# Swaps in a nanobody directed at a DUF3870 domain-containing protein

A helical glutamate stood out at the site examined on the target, a DUF3870 domain-containing protein from Eubacteriales: in the starting model, neighbouring residues of the nanobody's CDR3 loop converged on it. All structures and binding effects reported here were computed, and none was measured.

Target sequence: MTVYDRNTVYFSAYAKLPCEMPSAHLNQNLDIGLIINYETGIVVGMSCTLITSDTKDFLKSIIVGYPIKELGIEPLIEEIKFRFLGASQKAVCVVLKATYEKYLAWMEAQFAKD

Starting nanobody sequence: QVQLQESGGGLVQAGGSLRLSCATSTHTISYYIFAWFRQAPGKEREFVAVLGRNDGSTDYANSVKNRFTISRDNAKNTVYLQMNSLKPEDTAVYYCAAAWSARNLGNEDDYKNWGQGTQVTVSS

The predicted pose of the binder on its target:
């Protein structure tokens, strides 16, 4: 069982999946959540609504451990584009960018004047 | 963008030892891959050692294996290269490099962040 530190926050977003995808028939949207430790700036967990556990585990292997505060989102997007060549690649990238924007907005709201 | 600054270079007699330091701007150095490269005058930059993320493995160029050790100190945000049994052919500028992701850990093109280098000179 994973226990997340008190300094972690959950952010999520969704995007529509391509019609030909098997998961589109089960869900109309791809939902990805990121659990981020706001003190270290590291992604420490993720969730998503993909059909198979192997696909989810592969994405976790790339995304968990990513230093999102120091590097922003683009290096992660480039890695996804290179290594995740499935039909949902574009949706994954869109959702990751949207989730990152929520993280930035939240950080701004909590810590901008510090 | 991780900033890197090498130090600890100098002149040393053959058979001696030296420890290079690479100070980093990140407080989360265990989430990056770190490597040392070196460049002798008139030669191409070559791989020396690499330290993987977290509890990651180390690897070394054959010419330095069993003589050099790469390590890190997370509390000091610093990566080290311990160099023992130094030889004149170890004379070079030594560079610290960092990446979040690399396709080939020994390929300099996979590292996005570099220090300015520190000179090591080994006299015979």
């Amino acid at each position: 069982m994973t226990v997340y530190d008190r300094n972690t926050v959950y952010f999520s977003a969704y995007a529509k999946l391509p019609c030909e995808m098997p998961s589109a028939h089960l869900n109309q949207n791809l939902d990805i959540g990121l659990i981020i430790n706001y003190e270290t700036g590291i992604v420490v967990g993720m969730s998503c609504t993909l059909i198979t556990s192997d696909t989810k585990d592969f994405l976790k292997s790339i995304i968990v451990g990513y230093p999102i505060k120091e590097l922003g989102i683009e290096p992660l997007i480039e890695e996804i584009k290179f290594r995740f060549l499935g039909a949902s690649q574009k949706a994954v990238c869109v959702v990751l960018k949207a989730t990152y924007e929520k993280y930035l907005a939240w950080m701004e709201a909590q810590f901008a004047k510090d | 963008q991780v900033q890197l600054q090498e130090s600890g270079g100098g002149l040393v007699q053959a058979g001696g030892s030296l420890r290079l330091s690479c100070a980093t701007s990140t407080h989360t150095i265990s989430y990056y891959i770190f490597a040392w490269f070196r460049q002798a005058p008139g030669k191409e930059r070559e791989f020396v050692a690499v330290l993987g993320r977290n509890d990651g493995s180390t690897d070394y160029a054959n010419s330095v294996k069993n003589r050099f050790t790469i390590s890190r100190d997370n509390a000091k945000n610093t990566v080290y290269l311990q160099m023992n049994s130094l030889k004149p052919e170890d004379t070079a500028v030594y560079y610290c490099a960092a990446a979040w992701s690399a396709r080939n850990l020994g390929n300099e093109d996979d590292y996005k962040n570099w220090g300015q280098g520190t000179q090591v000179t080994v006299s015979s």

Residues were numbered sequentially along each chain, without an antibody numbering scheme. The binder's CDR3 met that glutamate, Glu79, and nearby hydrophobic residues, while CDR1 lay along target Thr40, Ile42, Gly65, Pro67, Glu70 and Leu71. Each mutant was built on and compared with the best design so far, called the current lead.

## p.Tyr31Val

Against the starting design, p.Tyr31Val was predicted to be equivalent. The CDR1 tyrosine had rested on target Ile42 and Gly65, whereas valine touched Ile42 and Pro67. A small hydrophobic side chain apparently served as well as the ring. The swap was not kept.

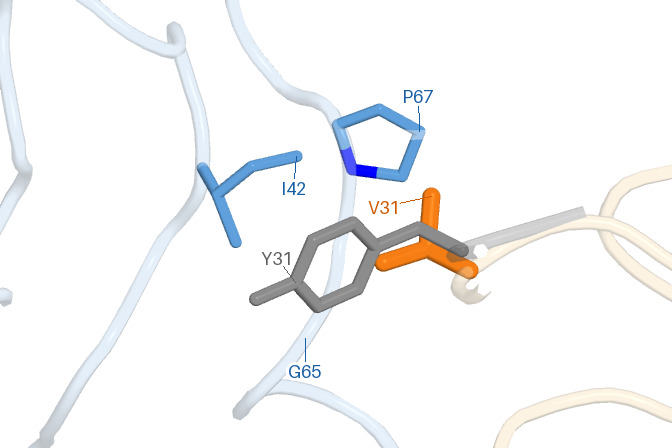
The p.Tyr31Val swap beside target Ile42, Gly65 and Pro67, with the old side chain gray, the new one orange and target residues blue. Throughout, dashed lines are the polar contacts of just the one model drawn; some don't hold up in repeat predictions, and the text doesn't count them.

## p.Thr28Leu, p.Ser30Gly and p.Ser101Thr

Following p.Thr28Leu, p.Ser30Gly and p.Ser101Thr, predicted binding was enhanced. In CDR1, Leu28 kept the threonine's contact with target Ile42 and exchanged Thr40 for Glu70, while position 30 had no stable contact before or after. In CDR3, Thr101 retained the serine's hydrogen bond to target Glu79 and also nestled against it, plausibly through its extra methyl group. No swap could be credited individually, and the mutant became the current lead.

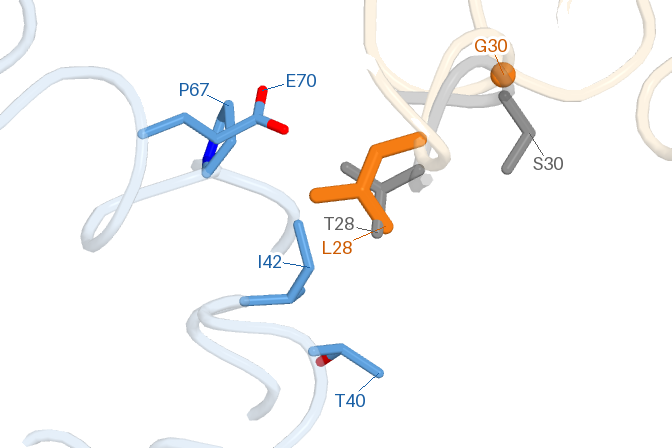
The p.Thr28Leu and p.Ser30Gly swaps with target Thr40, Ile42, Pro67 and Glu70.

## p.Thr26Gly

The p.Thr26Gly mutant was predicted to bind worse than the current lead and was discarded. Thr26 in CDR1 had formed a hydrogen bond with target Glu70, whereas glycine made no lasting contact. Losing a hydroxyl suited to that carboxylate was the likely cost, although added loop flexibility may have contributed.

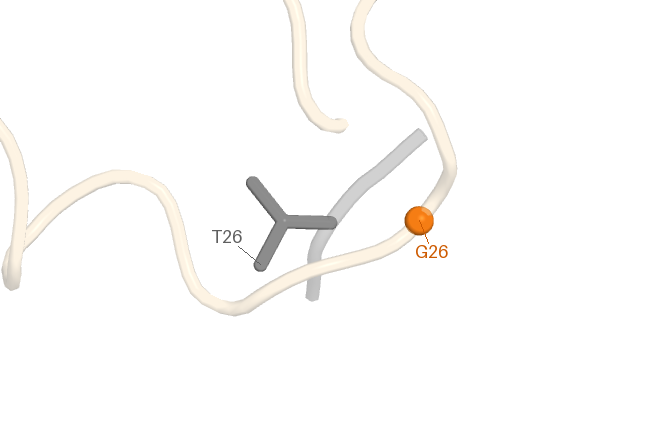
The p.Thr26Gly swap, with the old binder overlaid on the new pose and no target residue close enough to draw.

## p.His27Tyr, p.Tyr32Trp and p.Trp100Val

When p.His27Tyr, p.Tyr32Trp and p.Trp100Val were made, modelled affinity fell steeply, and the mutant was dropped. His27 in CDR1 had only grazed target Glu70, but neighbouring Tyr32 had hydrogen-bonded to it while lying against Pro67 and Leu71. Trp100 in CDR3 had spanned target Tyr66, Pro67, Leu71, Leu76 and Glu79, a surface valine seemed too small to cover. No reliable pose emerged, so the new contacts and each swap's share remained unknown.

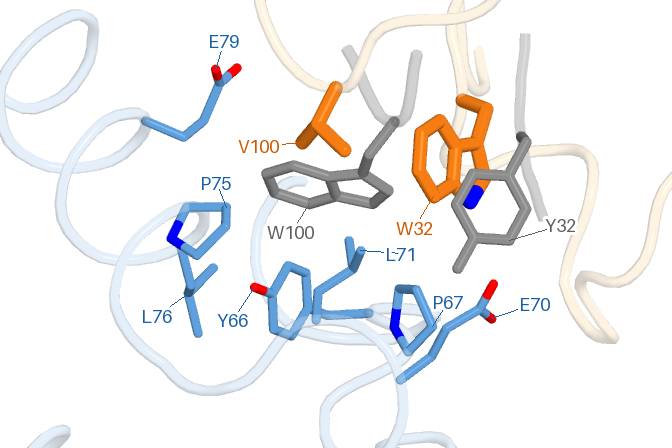
The p.Trp100Val and p.Tyr32Trp swaps with target Tyr66, Pro67, Glu70, Leu71, Leu76 and Glu79.

## p.Arg103Phe

Relative to the current lead, p.Arg103Phe was expected to bind far worse and was not retained. The CDR3 arginine had formed a salt bridge with target Glu79 and leaned on Phe82. Phenylalanine preserved only the Phe82 contact, suggesting that hydrophobic packing could not replace the charge pair.

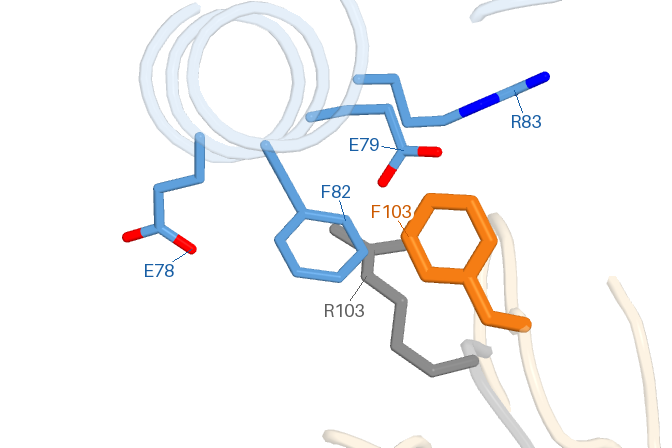
The p.Arg103Phe swap with target Glu78, Glu79, Phe82 and Arg83.

## p.Tyr32Asp and p.Arg103Ile

Against the current lead, p.Tyr32Asp with p.Arg103Ile was predicted to be much weaker. The mutant could not be placed with confidence and was set aside. Aspartate removed the ring that had covered target Pro67 and Leu71 and may have repelled Glu70, while isoleucine offered no charge to Glu79. Either could have contributed.

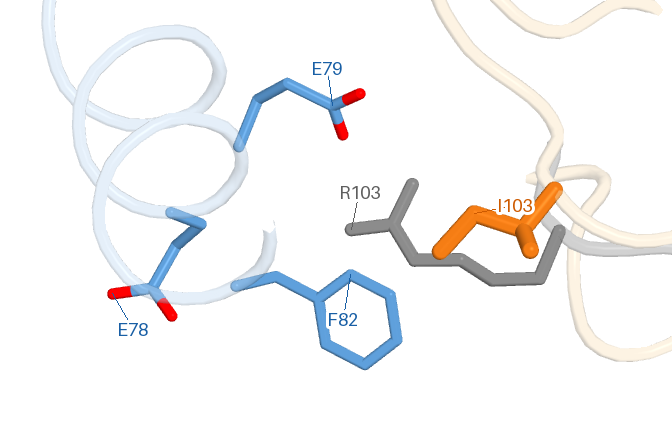
The p.Arg103Ile swap near target Glu78, Glu79 and Phe82, with the mutant overlaid on the earlier design's pose.

## p.Trp100Phe

Following p.Trp100Phe, computed binding was greatly reduced, and the current lead stood. Tryptophan had reached across target Tyr66, Pro67, Leu71, Leu76 and Glu79, but phenylalanine gave no dependable pose. Aromatic character alone thus seemed insufficient, perhaps because this largely hydrophobic patch needed the broader indole ring.

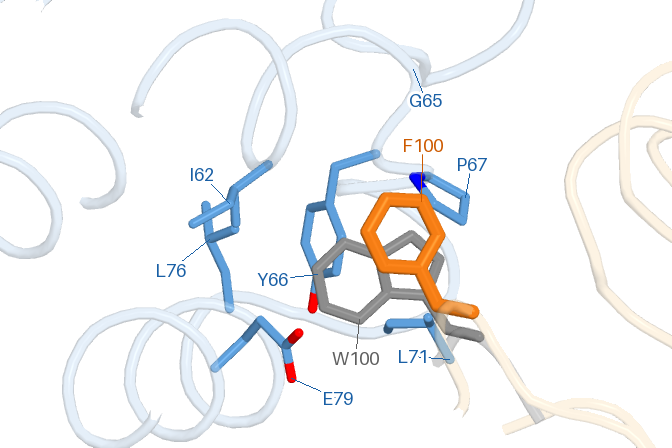
The p.Trp100Phe swap amid target Tyr66, Pro67, Leu71, Leu76 and Glu79.

## p.Tyr32Val and p.Thr101Leu

The mutant carrying p.Tyr32Val and p.Thr101Leu was predicted to bind far worse and was rejected. Its pose was uncertain, but each swap removed a hydroxyl, from residues that had hydrogen-bonded to target Glu70 and Glu79 respectively. Aliphatic side chains cannot satisfy carboxylates, which offered a plausible explanation without separating the two effects.

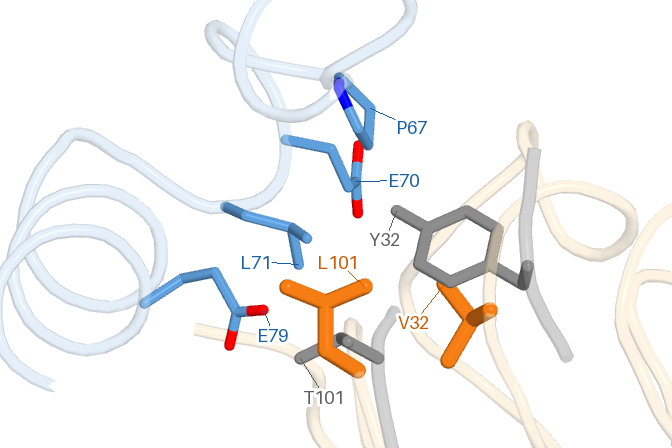
The p.Tyr32Val and p.Thr101Leu swaps with target Pro67, Glu70, Leu71 and Glu79.

## p.Tyr32Leu and p.Arg103Leu

With p.Tyr32Leu and p.Arg103Leu in place, predicted affinity dropped sharply, and neither swap was kept. The model yielded no trustworthy arrangement. Leucines might have matched the hydrophobic contacts with target Pro67, Leu71 and Phe82, but could supply neither the hydrogen bond to Glu70 nor the salt bridge to Glu79.

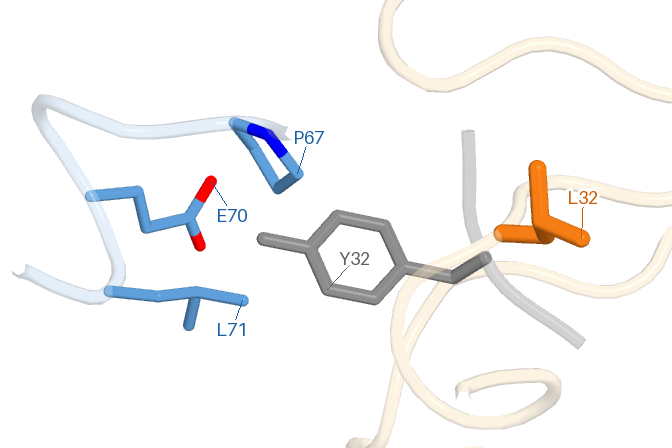
The p.Tyr32Leu swap with target Pro67, Glu70 and Leu71.

## p.Tyr31Val and p.Arg103Phe

Relative to the current lead, p.Tyr31Val with p.Arg103Phe was expected to bind much worse and was abandoned. Its contacts could not be read reliably. Valine had been tolerated beside target Ile42 in the starting design, whereas p.Arg103Phe alone had caused a large predicted loss, so the missing salt bridge to target Glu79 was the likelier cause.

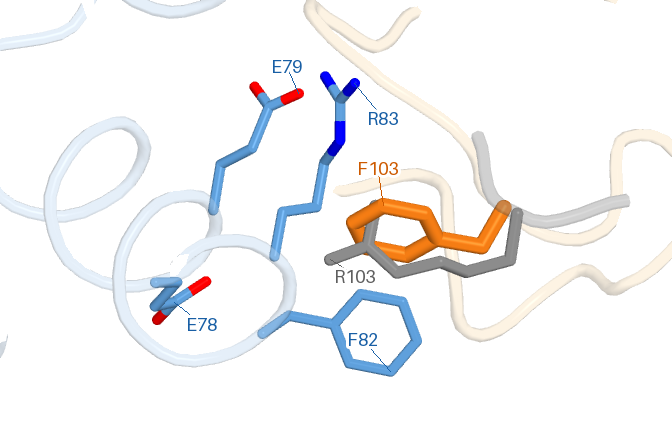
The p.Arg103Phe swap of this double mutant, with target Glu78, Glu79, Phe82 and Arg83.

## p.Leu28Asn and p.Tyr31His

Against the current lead, p.Leu28Asn with p.Tyr31His was predicted to be stronger. Leu28 had simply rested against target Ile42 and Glu70. Asparagine kept the Ile42 contact and formed hydrogen bonds with Glu70 and the backbone of Thr40. His31 preserved the tyrosine's contacts with target Ile42 and Gly65 and added a hydrogen bond to the Gly65 backbone. Compact polar side chains seemed to suit the accessible backbone of these target loops, although neither swap was tested alone. This mutant became the current lead.

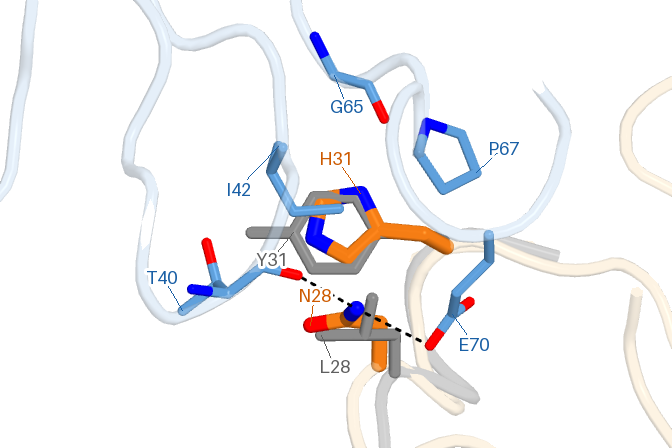
The p.Leu28Asn and p.Tyr31His swaps with target Thr40, Ile42, Gly65, Pro67 and Glu70.

## p.Trp100Tyr

Following p.Trp100Tyr, modelled binding was heavily reduced, and tryptophan was retained. Tyrosine still touched target Tyr66 and Leu71 but lost Pro67, Leu76 and Glu79. As with phenylalanine, a single ring appeared unable to fill the space the indole had occupied.

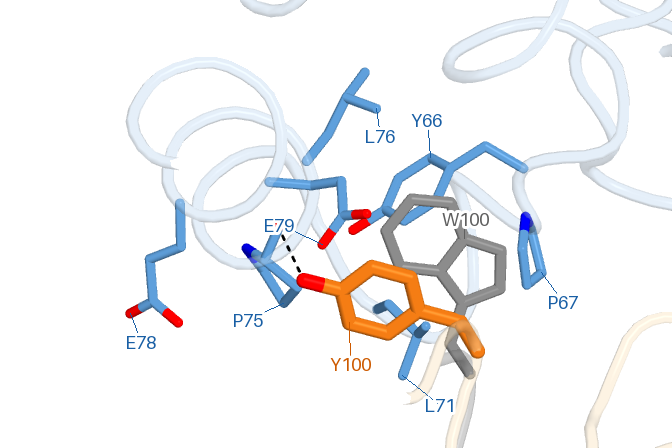
The p.Trp100Tyr swap with target Tyr66, Pro67, Leu71, Leu76 and Glu79.

## p.Asn28Pro, p.Tyr32Asp and p.Arg103Gly

The mutant combining p.Asn28Pro, p.Tyr32Asp and p.Arg103Gly was predicted to bind far worse and was discarded. No credible pose was found. Proline lacked the amide that had engaged target Thr40 and Glu70, aspartate brought a like charge toward Glu70, and glycine left nothing to reach Glu79 or Phe82. The loss could not be apportioned.

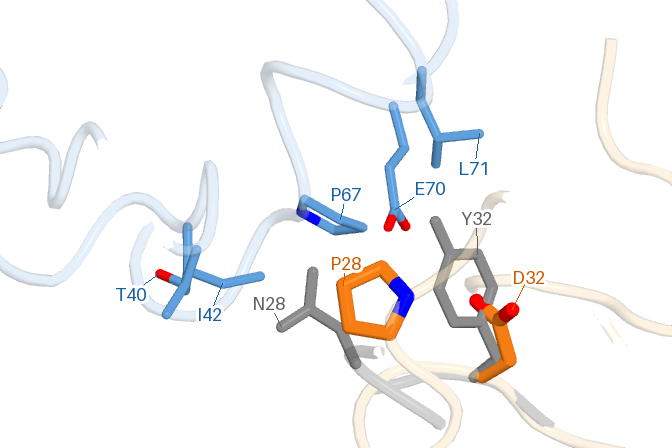
The p.Asn28Pro and p.Tyr32Asp swaps near target Thr40, Ile42, Pro67, Glu70 and Leu71, with the mutant overlaid on the earlier design's pose.

## p.Asn28Gln and p.Arg103Asn

When p.Asn28Gln and p.Arg103Asn were introduced, computed affinity fell markedly, and the current lead was unchanged. The binding geometry was unresolved. The longer glutamine may have misaligned the hydrogen bonds to target Thr40 and Glu70, but position 28 had already accepted varied side chains. Replacing arginine with a short, neutral residue opposite target Glu79 was the more probable cause.

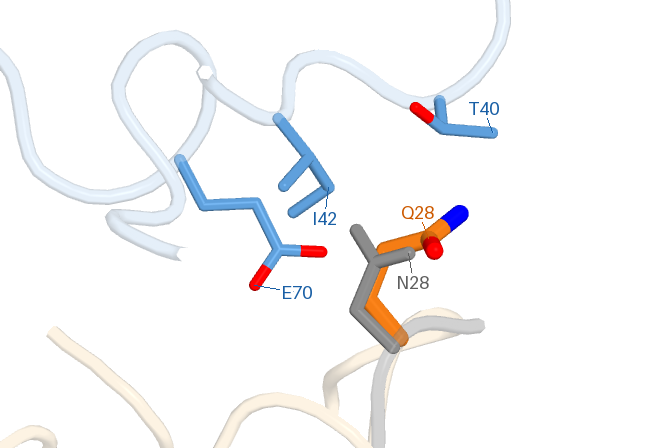
The p.Asn28Gln swap with target Thr40, Ile42 and Glu70.

## p.Gly52Glu

Relative to the current lead, p.Gly52Glu was expected to bind better, and it was carried forward. Neither glycine nor glutamate at this CDR2 position made a persistent target contact. Elsewhere, the hydrogen bond from binder Thr101 to target Glu79 was re-established, while a backbone hydrogen bond between framework Gln1 and target Glu70 disappeared. An indirect effect on loop shape was possible, but the contacts did not clearly explain the gain.

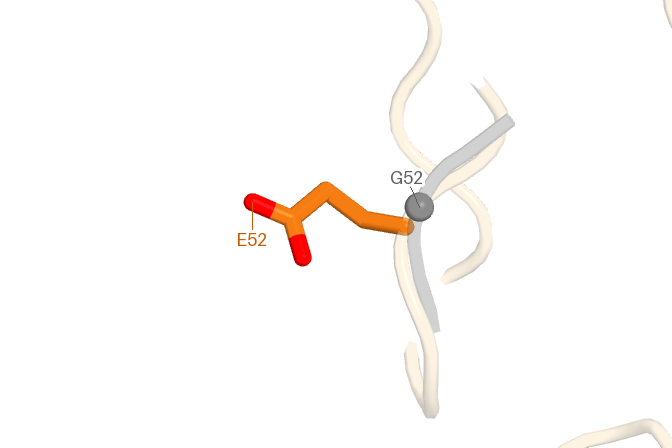
The p.Gly52Glu swap, with no target residue close enough to draw.

## p.Glu52Gly, p.Thr101Ser and p.Gly106Tyr

Against the current lead, the combination of p.Glu52Gly, p.Thr101Ser and p.Gly106Tyr was predicted to be far weaker and was not adopted. Ser101 kept the hydrogen bond to target Glu79 but lost the threonine's packing against it. Binder positions 52 and 106 had no steady target contact before or after. Two swaps reversed earlier retained changes, and tyrosine may have strained CDR3, but the contacts alone did not account for so large a loss.

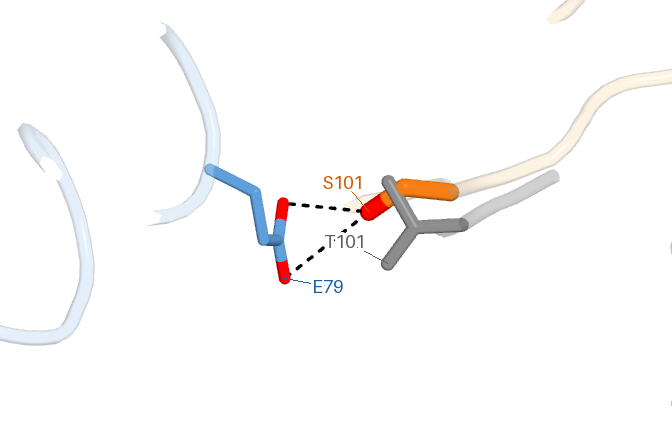
The p.Thr101Ser swap beside target Glu79.

## The final design

The best design was the mutant that introduced p.Gly52Glu. It differed from the start by p.Thr28Asn, p.Ser30Gly, p.Tyr31His, p.Gly52Glu and p.Ser101Thr. It was predicted to bind far better than the starting nanobody, and its interface was modelled with confidence.

Final nanobody sequence: QVQLQESGGGLVQAGGSLRLSCATSTHNIGHYIFAWFRQAPGKEREFVAVLERNDGSTDYANSVKNRFTISRDNAKNTVYLQMNSLKPEDTAVYYCAAAWTARNLGNEDDYKNWGQGTQVTVSS

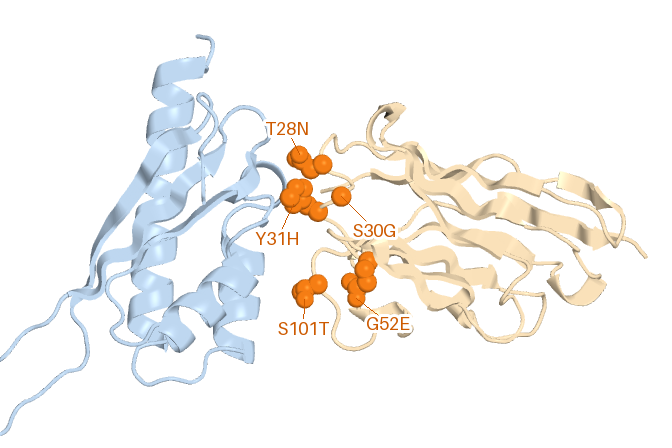
The whole final complex, with the target pale blue, the binder pale orange and side chains that differ from the start as orange spheres.

## What this target wants from a binder

In CDR3, the predictions favored Trp100 across the target patch of Tyr66, Pro67, Leu71 and Leu76, and Arg103 pairing with target Glu79 while resting on Phe82. Single swaps supported both choices. A small hydroxyl-bearing residue at binder position 101, threonine in the best design, also engaged Glu79.

In CDR1, the predictions favored hydrogen-bond donors around target Glu70, namely Thr26, Asn28 and Tyr32, although Tyr32 was never changed alone. Binder positions 28 and 31 were more permissive, and did best together as asparagine and histidine, which touched target Ile42 while bonding to the backbone of Thr40 and Gly65 respectively. Glu52 in CDR2 was favored for reasons that remained unclear.

The predictions argued against smaller side chains at binder position 100, uncharged ones at 103 and glycine at 26. With less certainty, they also disfavored replacing Tyr32 or removing the hydroxyl at 101.